# Editing a minibinder against a bacterial pleckstrin homology domain

The starting design was an 80-residue minibinder that the modelling could not place on its target with any confidence. That target was a pleckstrin homology domain-containing protein from Bacillota, possibly represented here by a single domain.

Target sequence: MQELLVKGEEAVAAYKTIRDSAVFTNKRLIVRDAQGLSGKKVEIYSLPYTSINMWSTENAGKLLDLNAEVELWTRAGHIKVNLRKGIDVRKFDRLIANAILKN

Starting design: DIEKIIELFKKRFMEIAKKVEKLKGLKIKNLTVVPSPDKPSRMLLILSMGNKTYVLTIPPDPINEKDVEASVEEFRKILQ

The two are predicted to dock like this:
Amino acid sequence: MQELLVKGEEAVAAYKTIRDSAVFTNKRLIVRDAQGLSGKKVEIYSLPYTSINMWSTENAGKLLDLNAEVELWTRAGHIKVNLRKGIDVRKFDRLIANAILKN
Amino acid sequence: DIEKIIELFKKRFMEIAKKVEKLKGLKIKNLTVVPSPDKPSRMLLILSMGNKTYVLTIPPDPINEKDVEASVEEFRKILQ
């Protein structure tokens, strides 16, 4: 993980997803996507916050015991992130909103 | 002027949202346009439809009529 970060970049938060993880930094959202039959292939998407034009969150309400889907529309395409159970999607939304809107 | 541009955005985005509602069977719960908390000159479109809430950043800052149609077209492509 540290090997991916550039000078002046810090990880701010990390979330487990169904397919691996999503990491917020002060510069970008890094989405790790483990694929393949054995999970040996890991794709890493680097999404600068300025590239994200639109996002959506599921209205989970009070149901933290369900996986929540977050979608991002970026210049690189449409990205789906499925958060594991127990993760508060509202907190995730505030983090992404703060990161995107401050730029 | 600003209020008029905001109402135009709301009208155009509502038209698209209603088309998506018919095609996907998702109900529109709310659509609003508000200034961004951290940068009040930037407008946000917030659409609650189905079980999801969508937030779209509306460029440029400040908004103008010419960019309404570009933003509407981008939104249409995203939701179709």

All structures and binding outcomes below were computed, and none was measured.

## Variant 1: I to L at position 28, V to T at 55, I to L at 78

There was reason to expect that these edits made binding stronger. The binder now had a defined placement. In its third strand, T55 formed backbone hydrogen bonds with target W55 and lay against that residue, while L78, in its second helix, rested on target M54 and W73. Loop residue L28 made no lasting contact. Threonine suits a strand and leucine a helix, which may have helped, though no edit was isolated. This variant became the running best.

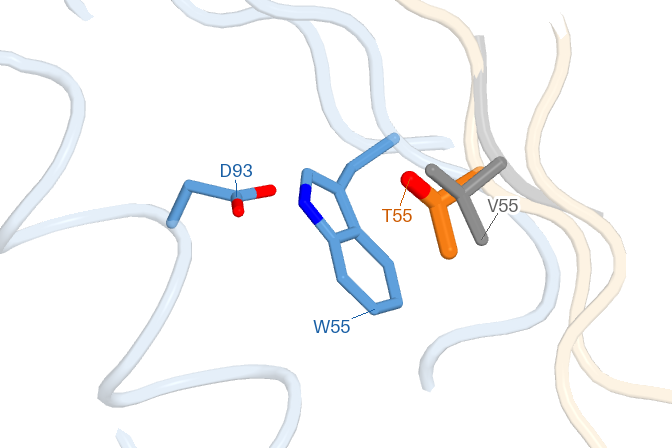
V to T at position 55 near target W55 and D93, with the old side chain gray, the new one orange and target residues blue. Each close-up shows one of several predicted models, with close polar atoms joined by dashes; some don't hold up in repeat predictions, and the text doesn't count them.

## Variant 2: V to I at position 34, K to H at 52

For predicted binding, this pair was detrimental, and it was dropped. Binder V34, in the first strand, had only grazed target L101, whereas third-strand K52 had lain against target E58 and formed salt bridges with E69 and E71. The variant could not be placed reliably. Histidine, shorter and mostly uncharged, probably suited that acidic patch less well.

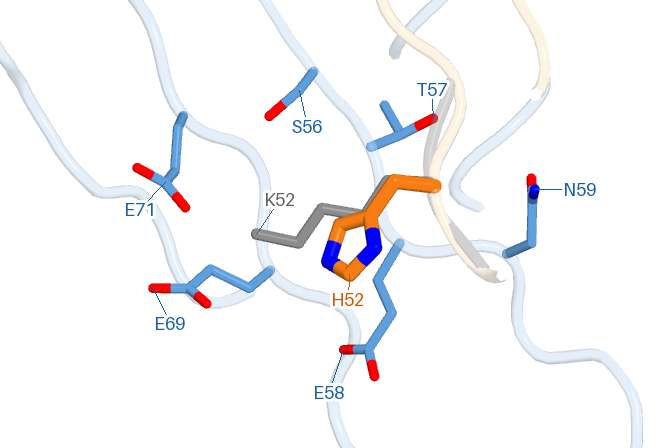
K to H at position 52, with target E58, E69 and E71.

## Variant 3: P to F at position 59, E to L at 74, L to I at 79

The modelled interaction with the target benefited. Binder P59, in the third strand, had made no lasting contact, but F59 reached target T50 and I100. In the second helix, L74 settled against target N53, which E74 had merely brushed, and position 79 stayed out of contact. Added nonpolar packing plausibly explained the gain. All three edits entered the running best.

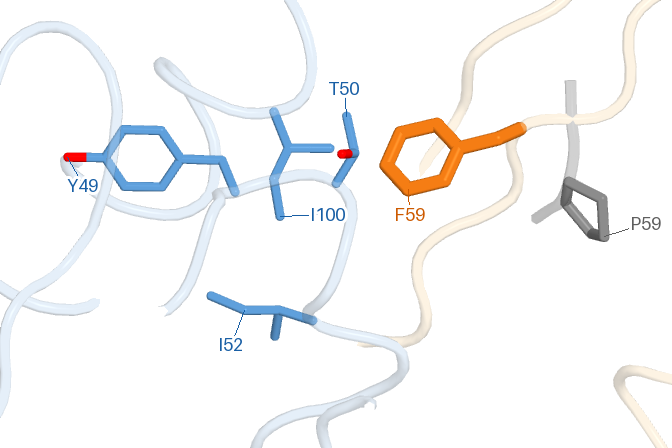
P to F at position 59, with target Y49, T50, I52 and I100.

## Variant 4: R to D at position 42, F to W at 75

These edits were expected to make binding much weaker and were discarded. Binder R42, in the second strand, had hydrogen-bonded to the backbone of target I100 and N103, at the end of a helix. Binder F75, in the second helix, had rested on target M54. No dependable placement remained. Aspartate cannot donate hydrogen bonds to backbone carbonyls, and tryptophan may have crowded its site.

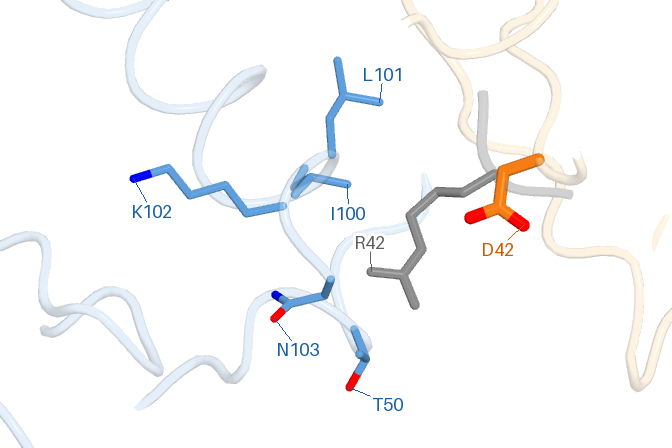
R to D at position 42, with target I100, L101, K102 and N103.

## Variant 5: N to H at position 51, T to I at 55

For modelled binding, this pair was severely detrimental and was not kept. Binder loop residue N51 and strand residue T55 had paired through their backbones with target N59 and W55, respectively. The variant's placement was uncertain. Histidine may have disfavored the loop's turn, or isoleucine may have fitted poorly beside target W55, but the backbone contacts alone did not explain the loss.

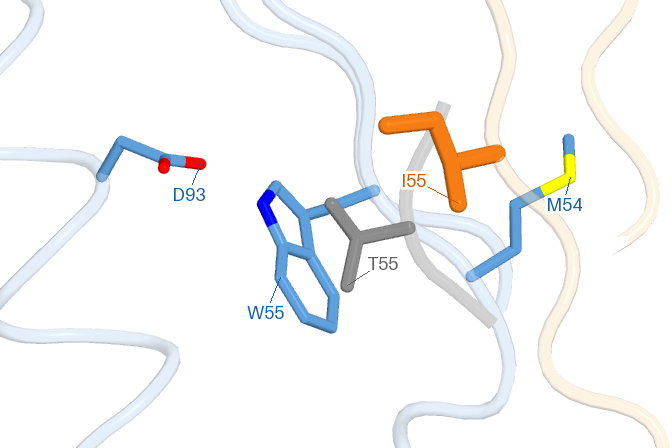
T to I at position 55, with target M54, W55 and D93.

## Variant 6: R to Q at position 42, M to W at 43

The predicted interaction suffered heavily, and the running best stood. Binder R42 had held the target's helix end, while neighboring M43 had scarcely reached target L101. The variant lacked a reliable placement. Glutamine can donate hydrogen bonds but has neither arginine's reach nor its charge, and the bulky tryptophan could also have interfered.

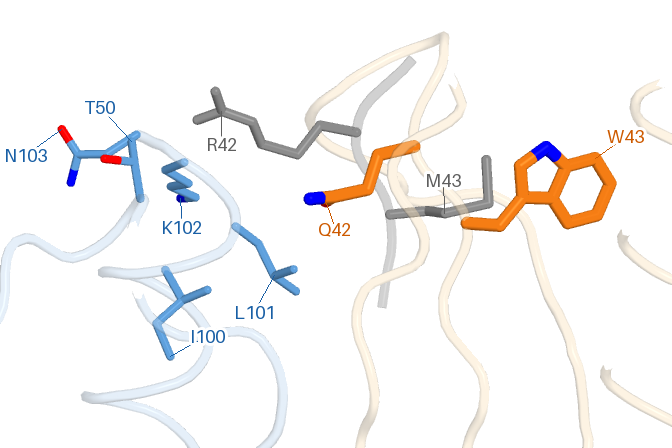
R to Q at position 42 and M to W at 43, with target I100, L101 and N103.

## Variant 7: R to M at position 42, F to S at 75

There was reason to expect much weaker binding, so neither edit was retained. The model again found no convincing arrangement. Methionine could not supply binder R42's side-chain hydrogen bonds, and serine removed the ring that had covered target M54. Either loss might have been enough.

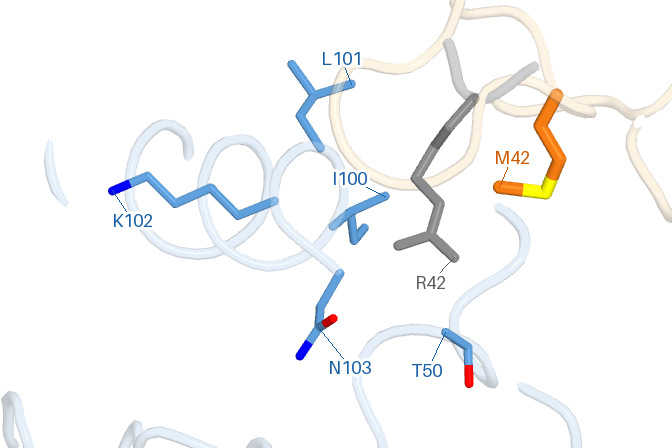
R to M at position 42, overlaid on the earlier design's pose, with target I100, L101 and N103.

## Variant 8: R to K at position 42, K to Y at 52, Y to F at 54

For predicted binding, this set was strongly detrimental and was rejected. Binder K42 kept the hydrogen bonds to the backbone of target I100 and N103. However, Y52 lay against target E58 without the former salt bridge to E71, and third-strand F54 touched target S56 but no longer M54. The whole binder shifted. Keeping a positive charge at position 42 was evidently insufficient alongside these other changes.

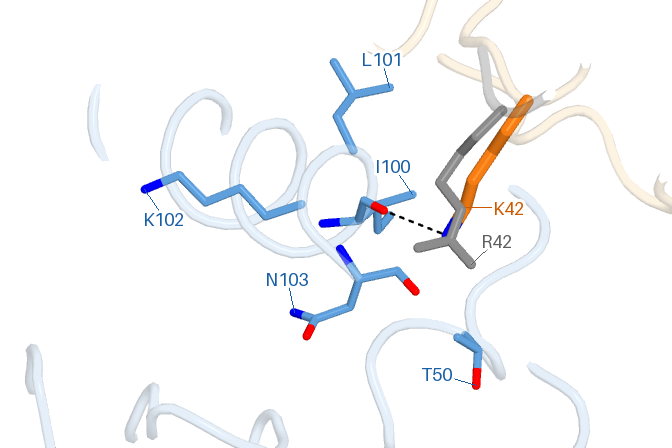
R to K at position 42, with target I100, L101 and N103.

## Variant 9: T to I at position 53, L to W at 56

The computed interaction suffered badly, and the pair was dropped. In the binder's third strand, T53 had paired with the backbone of target T57, and L56 had rested on target M54. The variant had no trustworthy placement. Larger side chains may have obstructed the close approach that strand pairing requires.

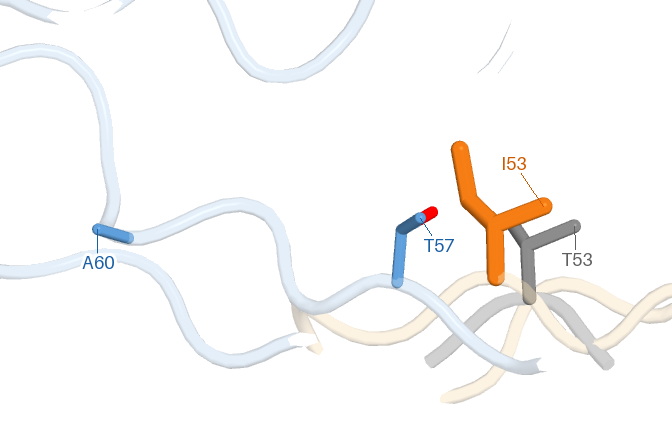
T to I at position 53, with target T57 and A60.

## Variant 10: K to R at position 39, T to I at 57

These edits were expected to weaken binding and were not carried forward. Binder loop residue R39 gained a hydrogen bond to the backbone of target N103, which K39 had only skimmed. Third-strand I57 kept the backbone pairing with target N53 but lost threonine's other hydrogen bonds, and traded contact with target I100 for W55 and L101. Binder S36 lost its hold on target L101, so disturbance of that loop may have contributed.

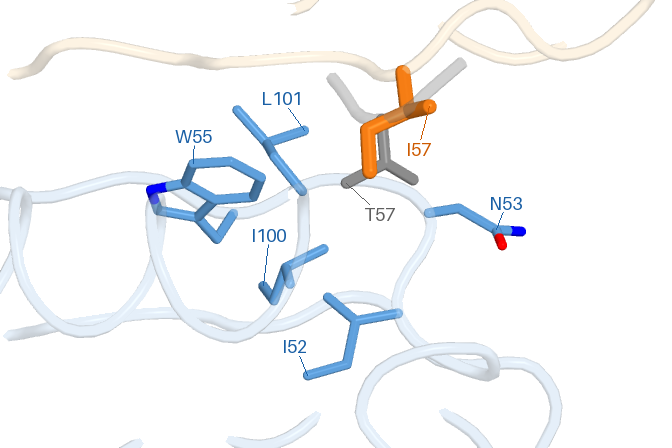
T to I at position 57, with target I52, N53, W55, I100 and L101.

## Variant 11: K to R at position 39, L to P at 44

For modelled binding, this pair was highly detrimental and was discarded. Binder R39 again reached target N103. Second-strand L44 had nestled among target W55, A97 and L101, whereas P44 touched only L101. Binder S36 also let go of target L101, and binder F59 of target T50. Proline probably underfilled the hydrophobic site and may have distorted the strand.

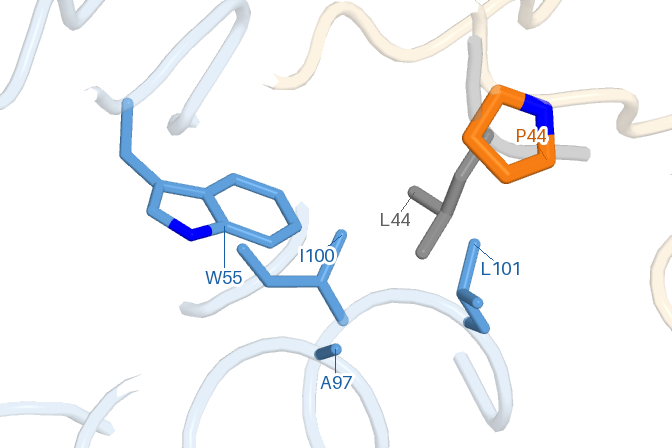
L to P at position 44, with target W55, A97, I100 and L101.

## Variant 12: L to Q at position 44, K to L at 52, T to P at 57

The predicted interaction suffered greatly, leaving the running best unchanged. Binder Q44 lost target W55 and A97, L52 lost the salt bridge to target E71, and P57 lay against target W55 and I100 without threonine's hydrogen bonds. Binder N51 gained a hydrogen bond to target E58, while F59 left target T50. A polar group in the hydrophobic site and a nonpolar one at the acidic patch were both plausible liabilities.

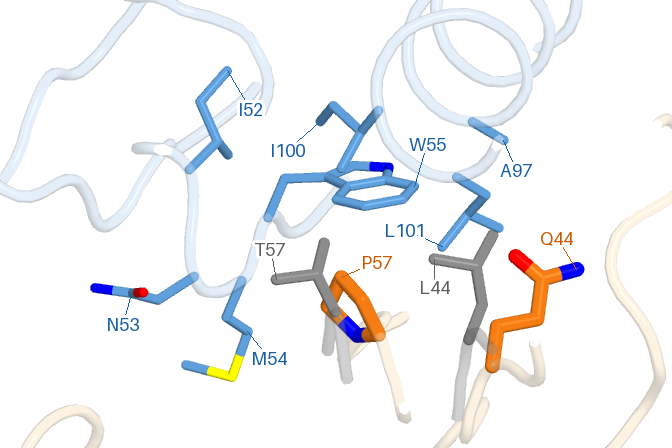
T to P at position 57 and L to Q at 44, with target N53, W55, A97, I100 and L101.

## Variant 13: T to E at position 32, P to K at 37

There was reason to expect stronger binding, and this variant became the running best. Neither binder position, 32 in the first strand or 37 in the following loop, made lasting contact before or after. Binder K39 now lay against target N103, which R42 no longer did. The contacts did not clearly explain the gain.

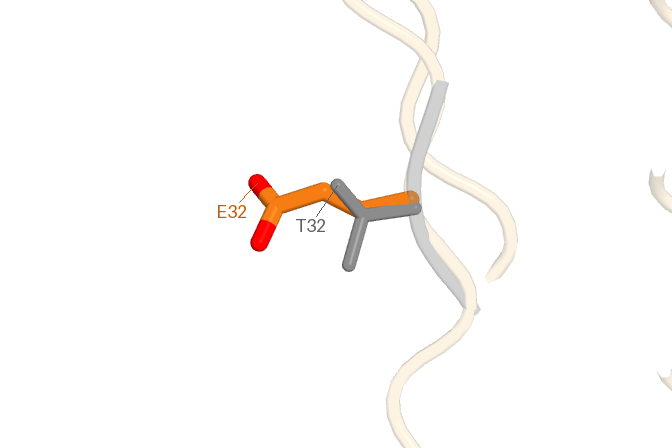
T to E at position 32, with no target residue near enough to draw.

## Variant 14: T to N at position 55, F to I at 59

For predicted binding, this pair was sharply detrimental and was dropped. Binder N55 kept its contacts with target W55 and added a hydrogen bond to D93, and binder E32 gained a salt bridge to target R94. But I59 lost the ring's contacts with target T50 and I100, while binder S36 and K39 released the target's helix end. The new polar contacts apparently could not compensate.

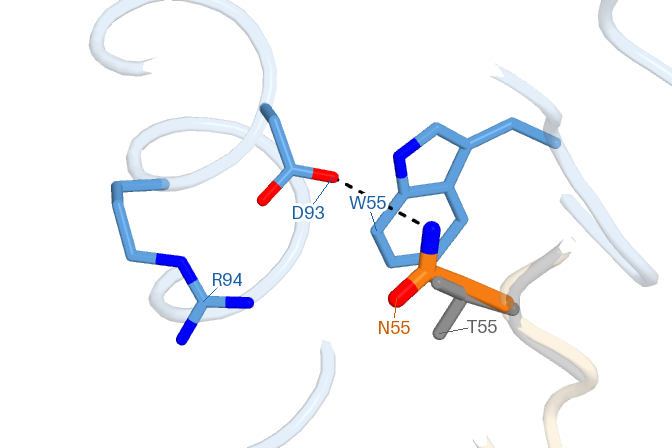
T to N at position 55, with target W55, D93 and R94.

## Variant 15: R to T at position 42, N to L at 51, L to Y at 74

The modelled interaction suffered severely, and the set was rejected. Binder T42 lost arginine's hold on target I100, and binder T57 and F59 also came away from that residue. Binder L51 preserved the backbone pairing with target N59, and Y74 only brushed target N53 and W73. The short side chain at position 42 seemed the likeliest cause, though it was not isolated.

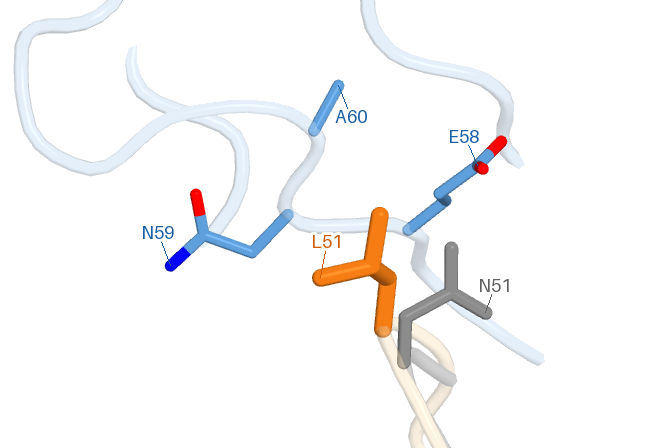
N to L at position 51, with target E58, N59 and A60.

## Variant 16: D to T at position 38, P to A at 60

These edits were expected to strengthen binding, and both joined the running best. Binder T38, like D38, only grazed target L101 and K102, and position 60 stayed out of contact. Binder T57 stopped touching target I100. The contacts offered no explanation, although both edits lay in loops and might have eased their geometry.

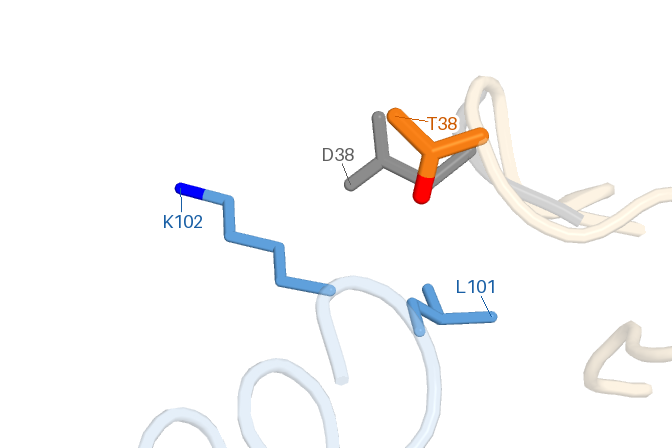
D to T at position 38, with target L101 and K102.

## Variant 17: M to L at position 43, L to F at 56

For computed binding, this pair was detrimental and was not kept. Binder L43 remained at the fringe of target L101. Binder F56 still rested on target M54, which binder L74 now touched and F75 no longer did. The larger ring may have unsettled the packing around that methionine.

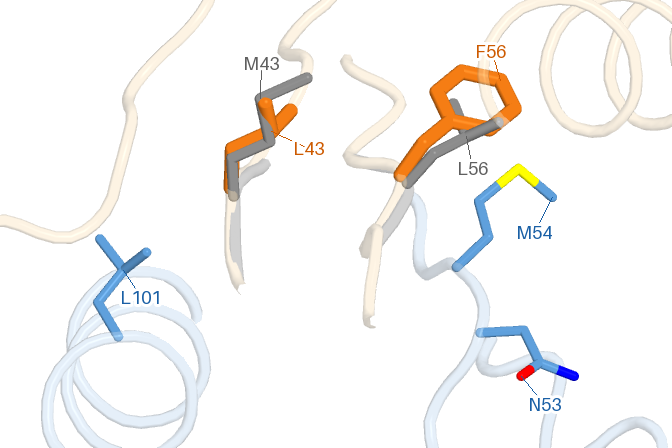
L to F at position 56 and M to L at 43, with target N53, M54 and L101.

## Variant 18: M to L at position 43, T to P at 57, D to T at 67

The predicted interaction was essentially unaffected, and the running best stayed. Binder P57 lost the hydrogen bonds to target I52 and N53 but lay against N53, W55 and I100. Binder L43 stayed peripheral, and T67, in the second helix, made no lasting contact. Binder Y54 gained target W73, while L44 lost target W55. The hydrogen bonds at position 57 thus appeared replaceable by packing, pointing toward the other edits as the trouble in variant 12.

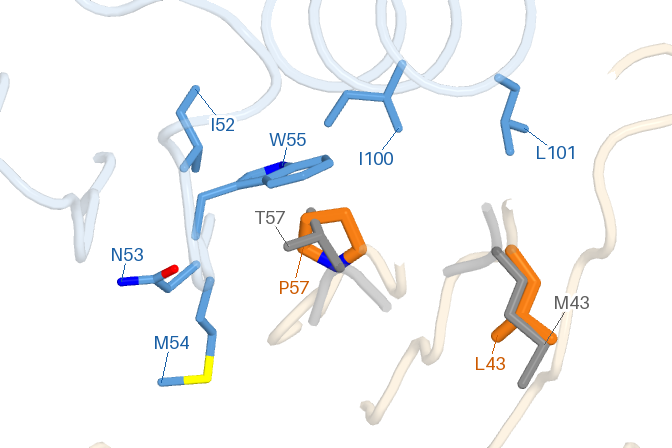
T to P at position 57 and M to L at 43, with target I52, N53, W55, I100 and L101.

## The final design

The overall best was variant 16, which combined the edits of variants 1, 3, 13 and 16. It was predicted to bind far better than the start, with a confidently modelled interface.

Final design: DIEKIIELFKKRFMEIAKKVEKLKGLKLKNLEVVPSKTKPSRMLLILSMGNKTYTLTIFADPINEKDVEASVELFRKLIQ

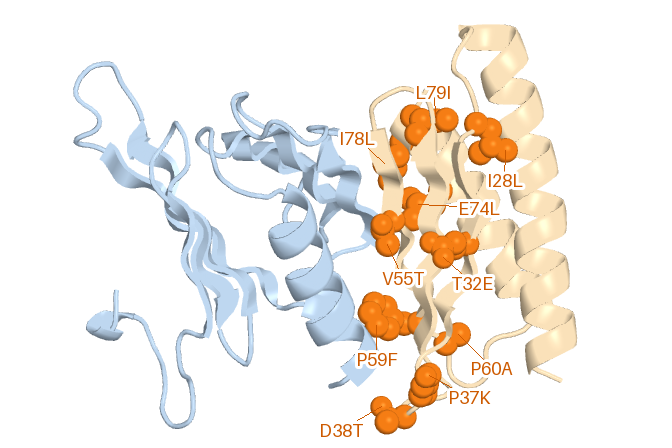
The final complex, with the target pale blue, the binder pale orange and side chains that differ from the start as orange spheres.

## What the target wanted from a binder

The predictions favored a binder strand paired along target N53 to N59, through the backbones of binder N51, T53, T55 and T57. Threonines at 53 and 55 suited this strand, while position 57 could tolerate proline.

Around the strand, they favored fitted hydrophobic side chains: binder L44 among target W55, A97 and L101, an aromatic F59 against target T50 and I100, and binder Y54, L56, F75 and L78 around target M54. At the edges, they favored a positive K52 facing target E71, and binder S36, K39 and R42 hydrogen-bonding to the backbone of the target's last residues, with binder V34 against target L101.

The predictions argued against replacing binder R42, removing the charge at 52, putting proline or a polar residue at 44, enlarging 56 or losing the ring at 59. Because edits always came in groups, each of these preferences remained an inference.